# Fitting a nanobody to an SRPBCC domain-containing protein

A helix-borne phenylalanine is the landmark of this site on an SRPBCC domain-containing protein. Around its ring lie aliphatic side chains, a tryptophan and several polar groups. The binder is a 114-residue nanobody.

Target sequence: MAVTVCPIALVNAPIDIVWQFLAGPAEYAAWTDAEFIRAEPSAAAVEGQKIFFRTRAVGRWWPVVMELGTVDAPRVLELRVLLPLGIVNSEHITVLPLSGRETRVSFN

Starting nanobody: QVQLVETGGGLVQPGGSLRLSCTASGFTSKLPIMTWYRQAPGKQRELVAVISLKSGKKNYTDSVRGRFTISRDNTKNMVYLQMNSLKPEDTAVYYCNVFFSDSWGQGTQVTVSS

Predicted starting complex, target first:
Amino acid sequence: MAVTVCPIALVNAPIDIVWQFLAGPAEYAAWTDAEFIRAEPSAAAVEGQKIFFRTRAVGRWWPVVMELGTVDAPRVLELRVLLPLGIVNSEHITVLPLSGRETRVSFN
Amino acid sequence: QVQLVETGGGLVQPGGSLRLSCTASGFTSKLPIMTWYRQAPGKQRELVAVISLKSGKKNYTDSVRGRFTISRDNTKNMVYLQMNSLKPEDTAVYYCNVFFSDSWGQGTQVTVSS
């Protein structure tokens, strides 16, 4: 759902750790309550990566595809989520170190 | 609200071992990244270890790498910290938490002393 509110979250961890646990292909499923299938390429987040999921709804499994745009590790991750019925959601995630121990994550 | 319970602390000699346990409830399952922190007297709370409950991915702060192991029990919603080769510098109150939580439990005291 597109909203005008930009969620901001704080994590009590260094930016590199936060990035490692946010920008992983297997971790993306946690955002959508979907099952991870594979990533192409299978490596950590890279520009142009496609991540394939499935989700359960109405007694069926439905495909979900995530496409990464800009990946400027460890600070910026852009992506599109391709949902059933031609629905496309876009996200712009910004990761900002506040200190050596605290990181801010913004979701647009 | 996240609710966090830490157990397993105690007094141990240098070179000894302890296993800490953590339960967390009340958080969303969408980003279940569990962490261990520690805070020694007069110091800031510092990250010790992190694990993804989804993927099993782990990481550690350098000072404990090779000595501590974070793990999970898939059936019990439990996270553990196995602490081996303990040093006096590991003396602290240990806390578990999740990414994005500002709620903290009481912690569990670990004291490494002769």

All structures, and all judgments of whether a change helps or harms binding, are computed rather than measured. Numbering runs sequentially along each chain and follows no antibody scheme.

At the start, that phenylalanine, target F21, meets binder I33 in CDR1, V50, S52, K57 and N59 in CDR2, and F99 in CDR3. Binder S52 and S55 hydrogen-bond to target E27, while framework residues Y37 and L47 touch target N12 and I17, respectively. Each candidate is made from, and compared with, the current lead, meaning the best design so far.

## 1. S52N + K57L + F100L

S52N + K57L + F100L is predicted to stabilize the complex. In CDR2, N52 keeps serine's contact with target F21 and its hydrogen bond to E27. L57 gives up lysine's hydrogen bond to the target Q20 backbone but lies against Q20, F21 and E27. In CDR3, L100 retains target A9 and exchanges V11 and V105 for W31 and F107.

Binder I33 also gains target A30 and W31, and the bond to the target N12 backbone passes from binder Y37 to L47. Better nonpolar packing may explain the gain, though no single change can claim it. All three carry forward.

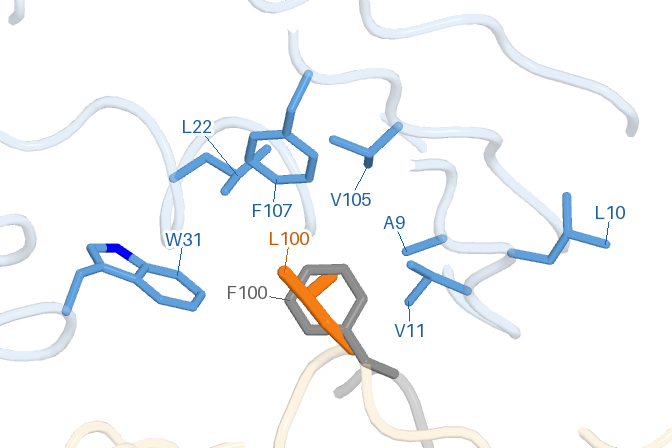
F100L, with the old side chain in gray, the new in orange, and target residues including A9, W31 and F107 in blue. Only one of the repeated predictions is pictured each time, with dashes for its possible hydrogen bonds; the text follows the consensus of the predictions, so the two can differ.

## 2. V50A + N52P + K54R

V50A + N52P + K54R is expected to make the nanobody bind far worse. In the lead, V50 and N52 touch target F21, N52 bonds to E27, and K54 bonds to the target backbone at A29 and T32. The candidate has no reliable modelled position, so its contacts are unknown. Alanine plausibly covers less of the ring, and proline cannot donate a hydrogen bond.

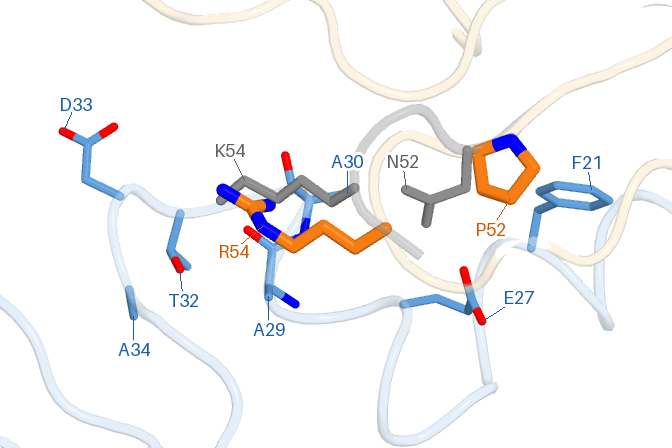
K54R and N52P, overlaid on the lead's pose near target F21, E27, A29 and T32.

## 3. P32M + I51E + N59M

The P32M + I51E + N59M variant's predicted engagement with the target fades. In CDR1, M32 keeps proline's contact with target A30 and adds a backbone hydrogen bond. M59 still touches target I17 and F21 but loses asparagine's hydrogen bond to Q20. Position 51 only grazes target F21 either way. The lost bond or the added charge may outweigh new hydrogen bonds elsewhere, and the lead stays.

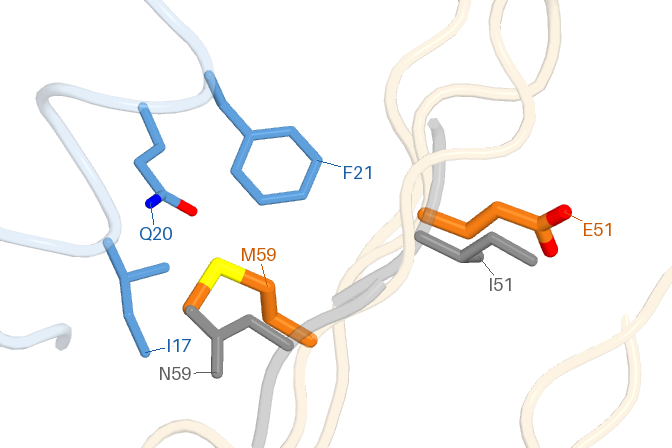
N59M and I51E with target I17, Q20 and F21.

## 4. K30L + L57W + L100F

The computed outcome of K30L + L57W + L100F is a much less stable complex. No dependable arrangement emerges. K30 in CDR1 has no lasting contact to lose, whereas L57 covers target Q20, F21 and E27, and L100 meets target A9, W31 and F107. Larger aromatic side chains may crowd these patches.

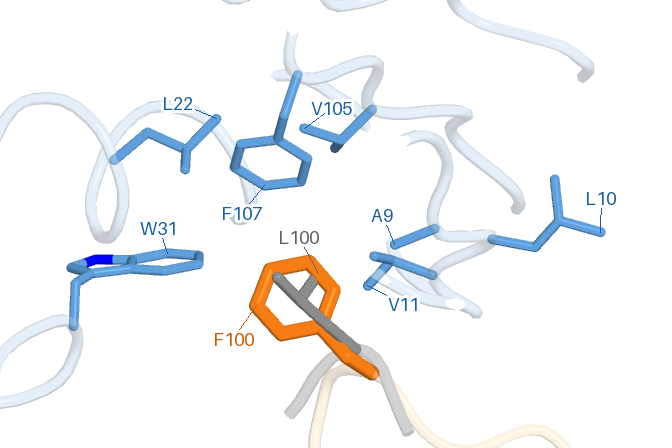
L100F among target A9, V11, W31 and F107.

## 5. I33L + L57I + L100Y

I33L + L57I + L100Y makes predicted binding far weaker. The lead's I33 rests on target A30 and W31, and its L100 also reaches W31, but the candidate cannot be placed with confidence. Swapping leucine and isoleucine moves a branch point, while tyrosine brings bulk and a hydroxyl to a nonpolar patch. Either could spoil the fit.

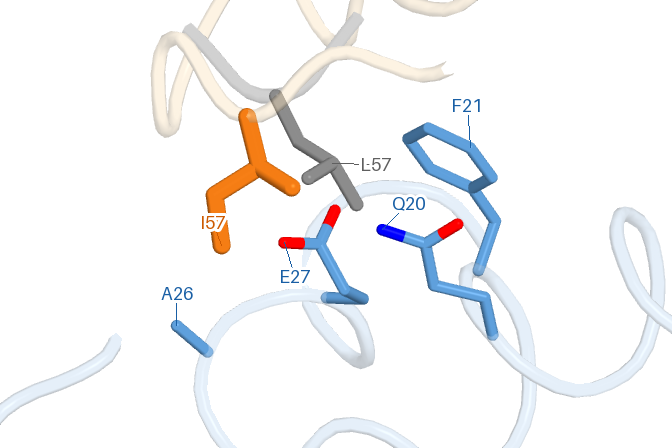
L57I beside target Q20, F21, A26 and E27.

## 6. P32A + S55R + L57R

With P32A + S55R + L57R, engagement is expected to weaken. A32 keeps the contact with target A30. R55 trades serine's hydrogen bond to target E27 for packing against F36, while R57 retains target Q20 and F21 and forms a salt bridge to E27. Binder I33, F99 and L100 all lose target W31, a cost the new ion pair apparently does not repay.

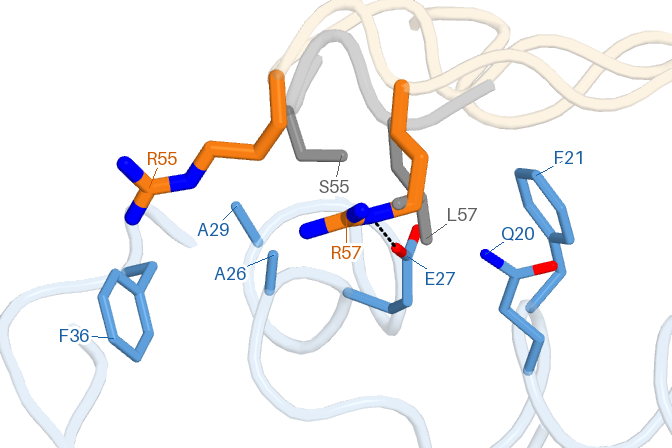
L57R and S55R with target Q20, F21, E27 and F36.

## 7. N52M + K54L + L57V

N52M + K54L + L57V greatly destabilizes the modelled complex. Its geometry is too uncertain to assign contacts. Methionine and leucine cannot reproduce the side-chain hydrogen bonding of N52 and K54, which in the lead engage target E27 and the nearby backbone. Valine also has less reach than leucine. This loop probably needs some polar character.

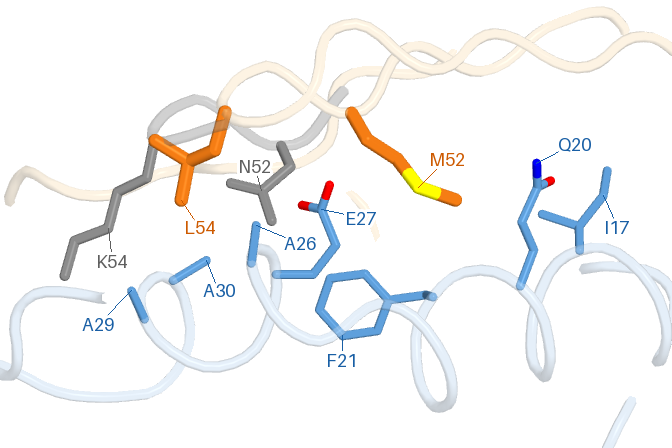
K54L and N52M near target F21, E27, A29 and A30.

## 8. S29Y + L57R + L100A

S29Y + L57R + L100A is predicted to make the nanobody bind much worse. Position 29 makes no stable contact before or after. R57 keeps leucine's partners and again pairs with target E27. A100, however, loses target W31 and F107 and merely brushes A9, L10 and V11, and binder L47 loses its backbone bond to target N12. An underfilled CDR3 patch is a reasonable explanation.

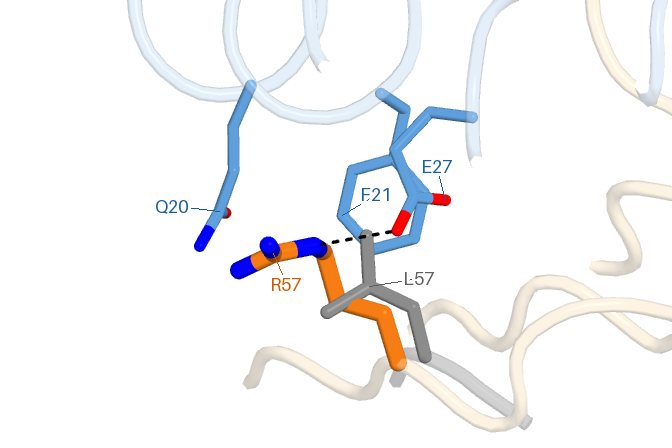
L57R beside target Q20, F21 and E27.

## 9. K30G + P32G + K58I

The K30G + P32G + K58I variant's predicted engagement intensifies. Position 30 still lacks a steady partner, G32 touches target A30 less than proline does, and position 58 remains at the fringe of target F21. These contacts do not explain the gain.

Elsewhere, framework R45 gains a hydrogen bond to target N12, and binder K54 gains one to the target A34 backbone. Glycine's flexibility may let the nanobody settle differently. This candidate becomes the current lead.

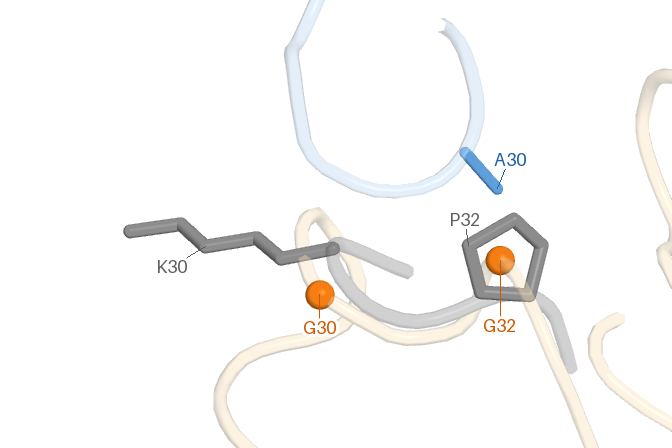
K30G and P32G near target A30.

## 10. G32R + V50L + L57R

The predicted outcome of G32R + V50L + L57R is strong destabilization. Unlike glycine, R32 packs against target A30 and T32, bonds to the A30 backbone and forms a salt bridge with D33. L50 stays on target F21, and R57 pairs with target E27 but leaves Q20.

Meanwhile, binder L47 loses target I17, and binder K54 and S55 lose their bonds to target A34 and E27. The larger side chains may win their contacts by displacing their neighbors.

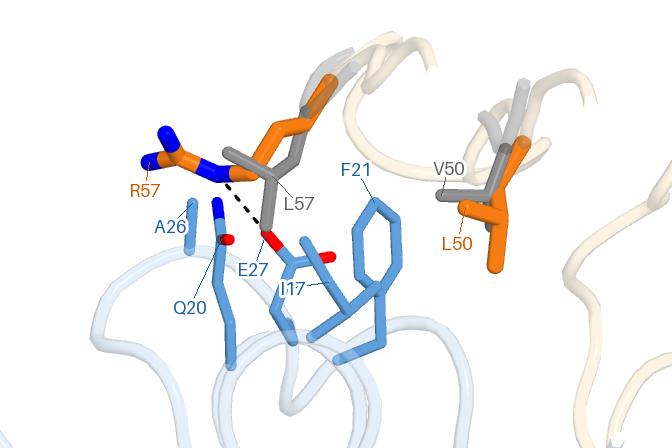
L57R and V50L with target I17, Q20, F21 and E27.

## 11. S29R + V50Y + F99Y

S29R + V50Y + F99Y makes computed binding far poorer. No trustworthy pose results. In the lead, S29 only skims target D33, but V50 and F99 both press on target F21, with F99 also meeting V18. Tyrosine may be too large at 50 or too polar at 99.

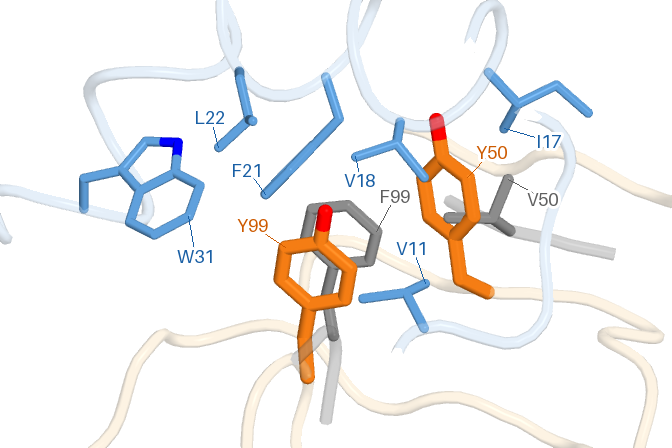
F99Y and V50Y among target I17, V18, F21 and W31.

## 12. G30K + S55T + L57K + L100F

With G30K + S55T + L57K + L100F, modelled engagement falls sharply. K30 gains only glancing contact with target A30 and W31. T55 preserves the bond to target E27, and K57 keeps leucine's partners. F100 adds target V11, L22 and V105 to A9 and F107.

The visible losses lie in the framework, where R45 releases target N12 and E46 loses its salt bridge to target R101, although Y37 regains its bond to the N12 backbone. The bulkier CDR3 residue may shift this edge of the interface.

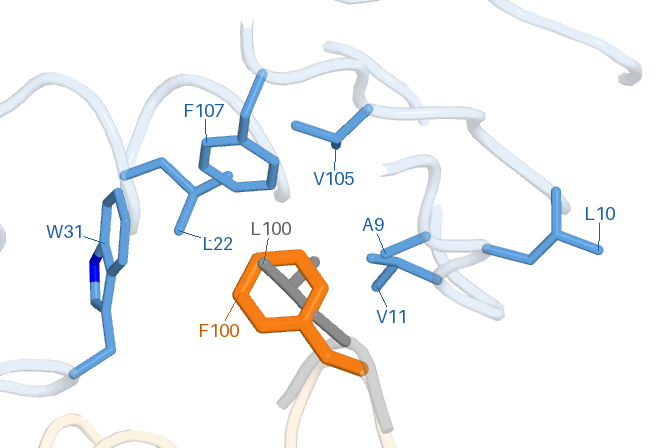
L100F with target A9, V11, L22, V105 and F107.

## 13. L31R + L53T + S55T + L57M

L31R + L53T + S55T + L57M is expected to make the nanobody bind better. Flexible, uncharged M57 covers target Q20, F21 and E27 as leucine does, and binder I33 gains E27. R31 just reaches target D33, and T53 has no steady partner. T55 loses serine's bond to target E27, while binder N52 and K54 leave target F21 and A29, respectively.

The contacts alone do not account for the improvement. Replacing two leucines that lack steady target contacts with polar residues may help, as may methionine's adaptable shape. All four changes enter the current lead.

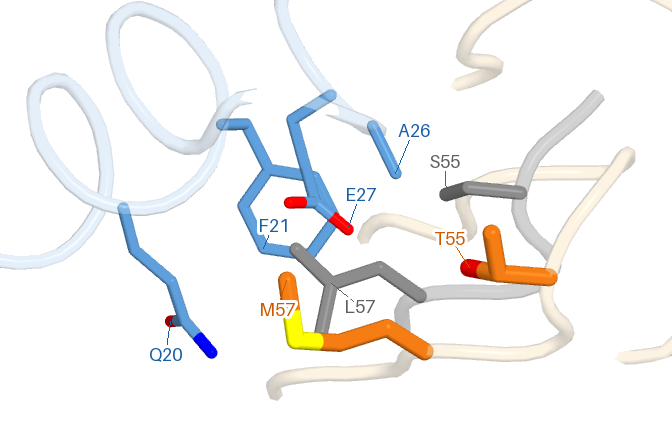
L57M and S55T beside target Q20, F21, A26 and E27.

## 14. R31S + T55M + N59D

R31S + T55M + N59D makes predicted binding much worse. S31 remains peripheral, and M55 rests more firmly on target A26 than threonine does. D59 retains target I17 and F21 but loses the hydrogen bond to Q20, as M59 does in candidate 3. Placing a charge against nonpolar residues while losing that bond may outweigh new backbone bonds to target A29 and A30.

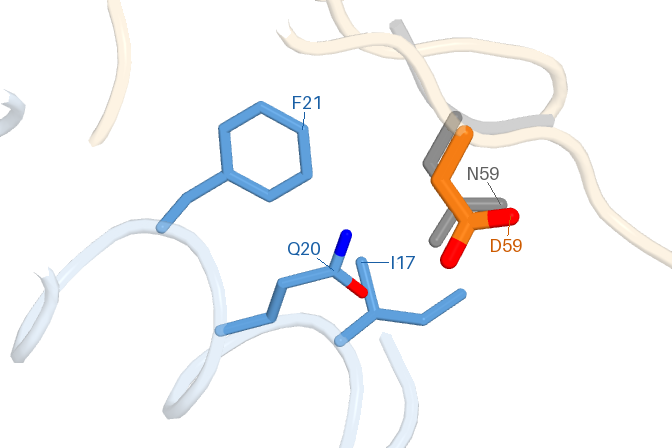
N59D with target I17, Q20 and F21.

## 15. I33V + V50I + N52R + F99P

The I33V + V50I + N52R + F99P variant's engagement is predicted to drop steeply. Its placement is unresolved. The lead's I33, V50 and F99 surround target F21, and its N52 bonds to target E27, so the changes all fall in the core of the interface. Proline, for example, is unlikely to span target V18, F21, L22 and W31 as F99 does.

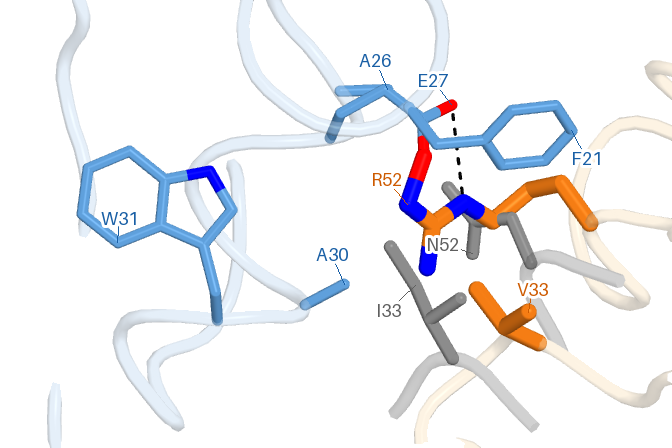
N52R and I33V near target F21, E27, A30 and W31.

## 16. R31Y + G32D + I33T + I58L

R31Y + G32D + I33T + I58L is computed to destabilize the complex greatly. Positions 31, 32 and 58 touch the target only lightly before and after. T33 keeps target F21 but loses isoleucine's contacts with E27, A30 and W31, and binder F99 also loses W31. A smaller, polar residue probably covers this helical surface poorly, though the new charge at 32 could contribute.

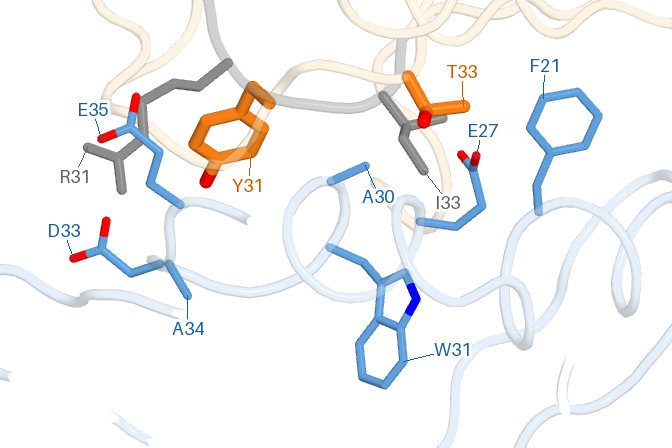
I33T and R31Y with target F21, E27, A30, W31 and D33.

## 17. T55V + N59L + L100Q

T55V + N59L + L100Q is expected to make the nanobody bind far less well. No pose is firm enough to interpret. T55 has little contact to lose, but leucine cannot replace the hydrogen bond from N59 to target Q20. Glutamine also puts a polar amide where L100 meets target A9 and W31. Both are plausible costs, and the lead stands.

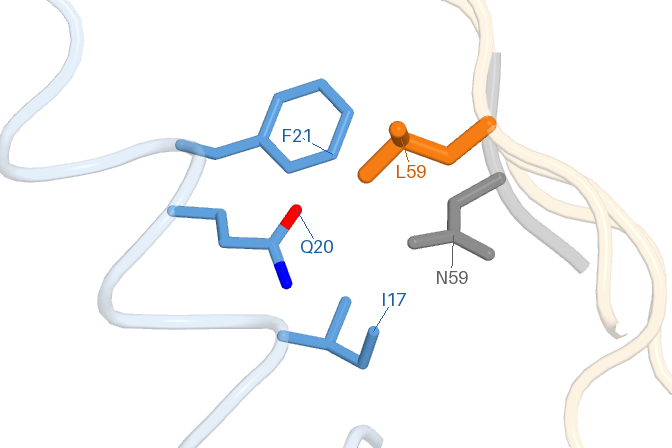
N59L beside target I17, Q20 and F21.

## The final design and what the target favors

Candidate 13 is the best overall, with predicted binding far better than the start. It carries K30G + L31R + P32G + S52N + L53T + S55T + K57M + K58I + F100L.

Final nanobody: QVQLVETGGGLVQPGGSLRLSCTASGFTSGRGIMTWYRQAPGKQRELVAVINTKTGMINYTDSVRGRFTISRDNTKNMVYLQMNSLKPEDTAVYYCNVFLSDSWGQGTQVTVSS

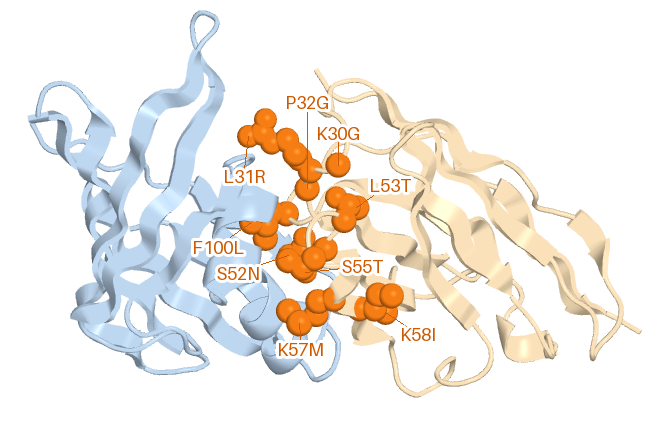
The final complex, with the target in pale blue, the binder in pale orange and side chains that differ from the start as orange spheres.

Because every candidate combines changes, preferences at single positions are inferences. The predictions favor a closely fitted nonpolar surface over target F21 and W31, built from binder I33, V50, F99 and L100. At 100, candidates that replace leucine with an aromatic, tiny or polar residue all fare much worse. At 57, leucine or methionine is favored over charged, beta-branched or bulky aromatic alternatives.

Around this core, the predictions favor small, neutral hydrogen-bonding side chains: N52 for target E27 and N59 for target Q20. They also favor preserving the framework contacts, with Y37, R45 and L47 at target N12 and E46 opposite target R101. Peripheral binder positions 30 to 32, 53 and 58 appear to leave more room for change. What they disfavor is extra bulk or a new salt bridge gained at the expense of existing packing and hydrogen bonds.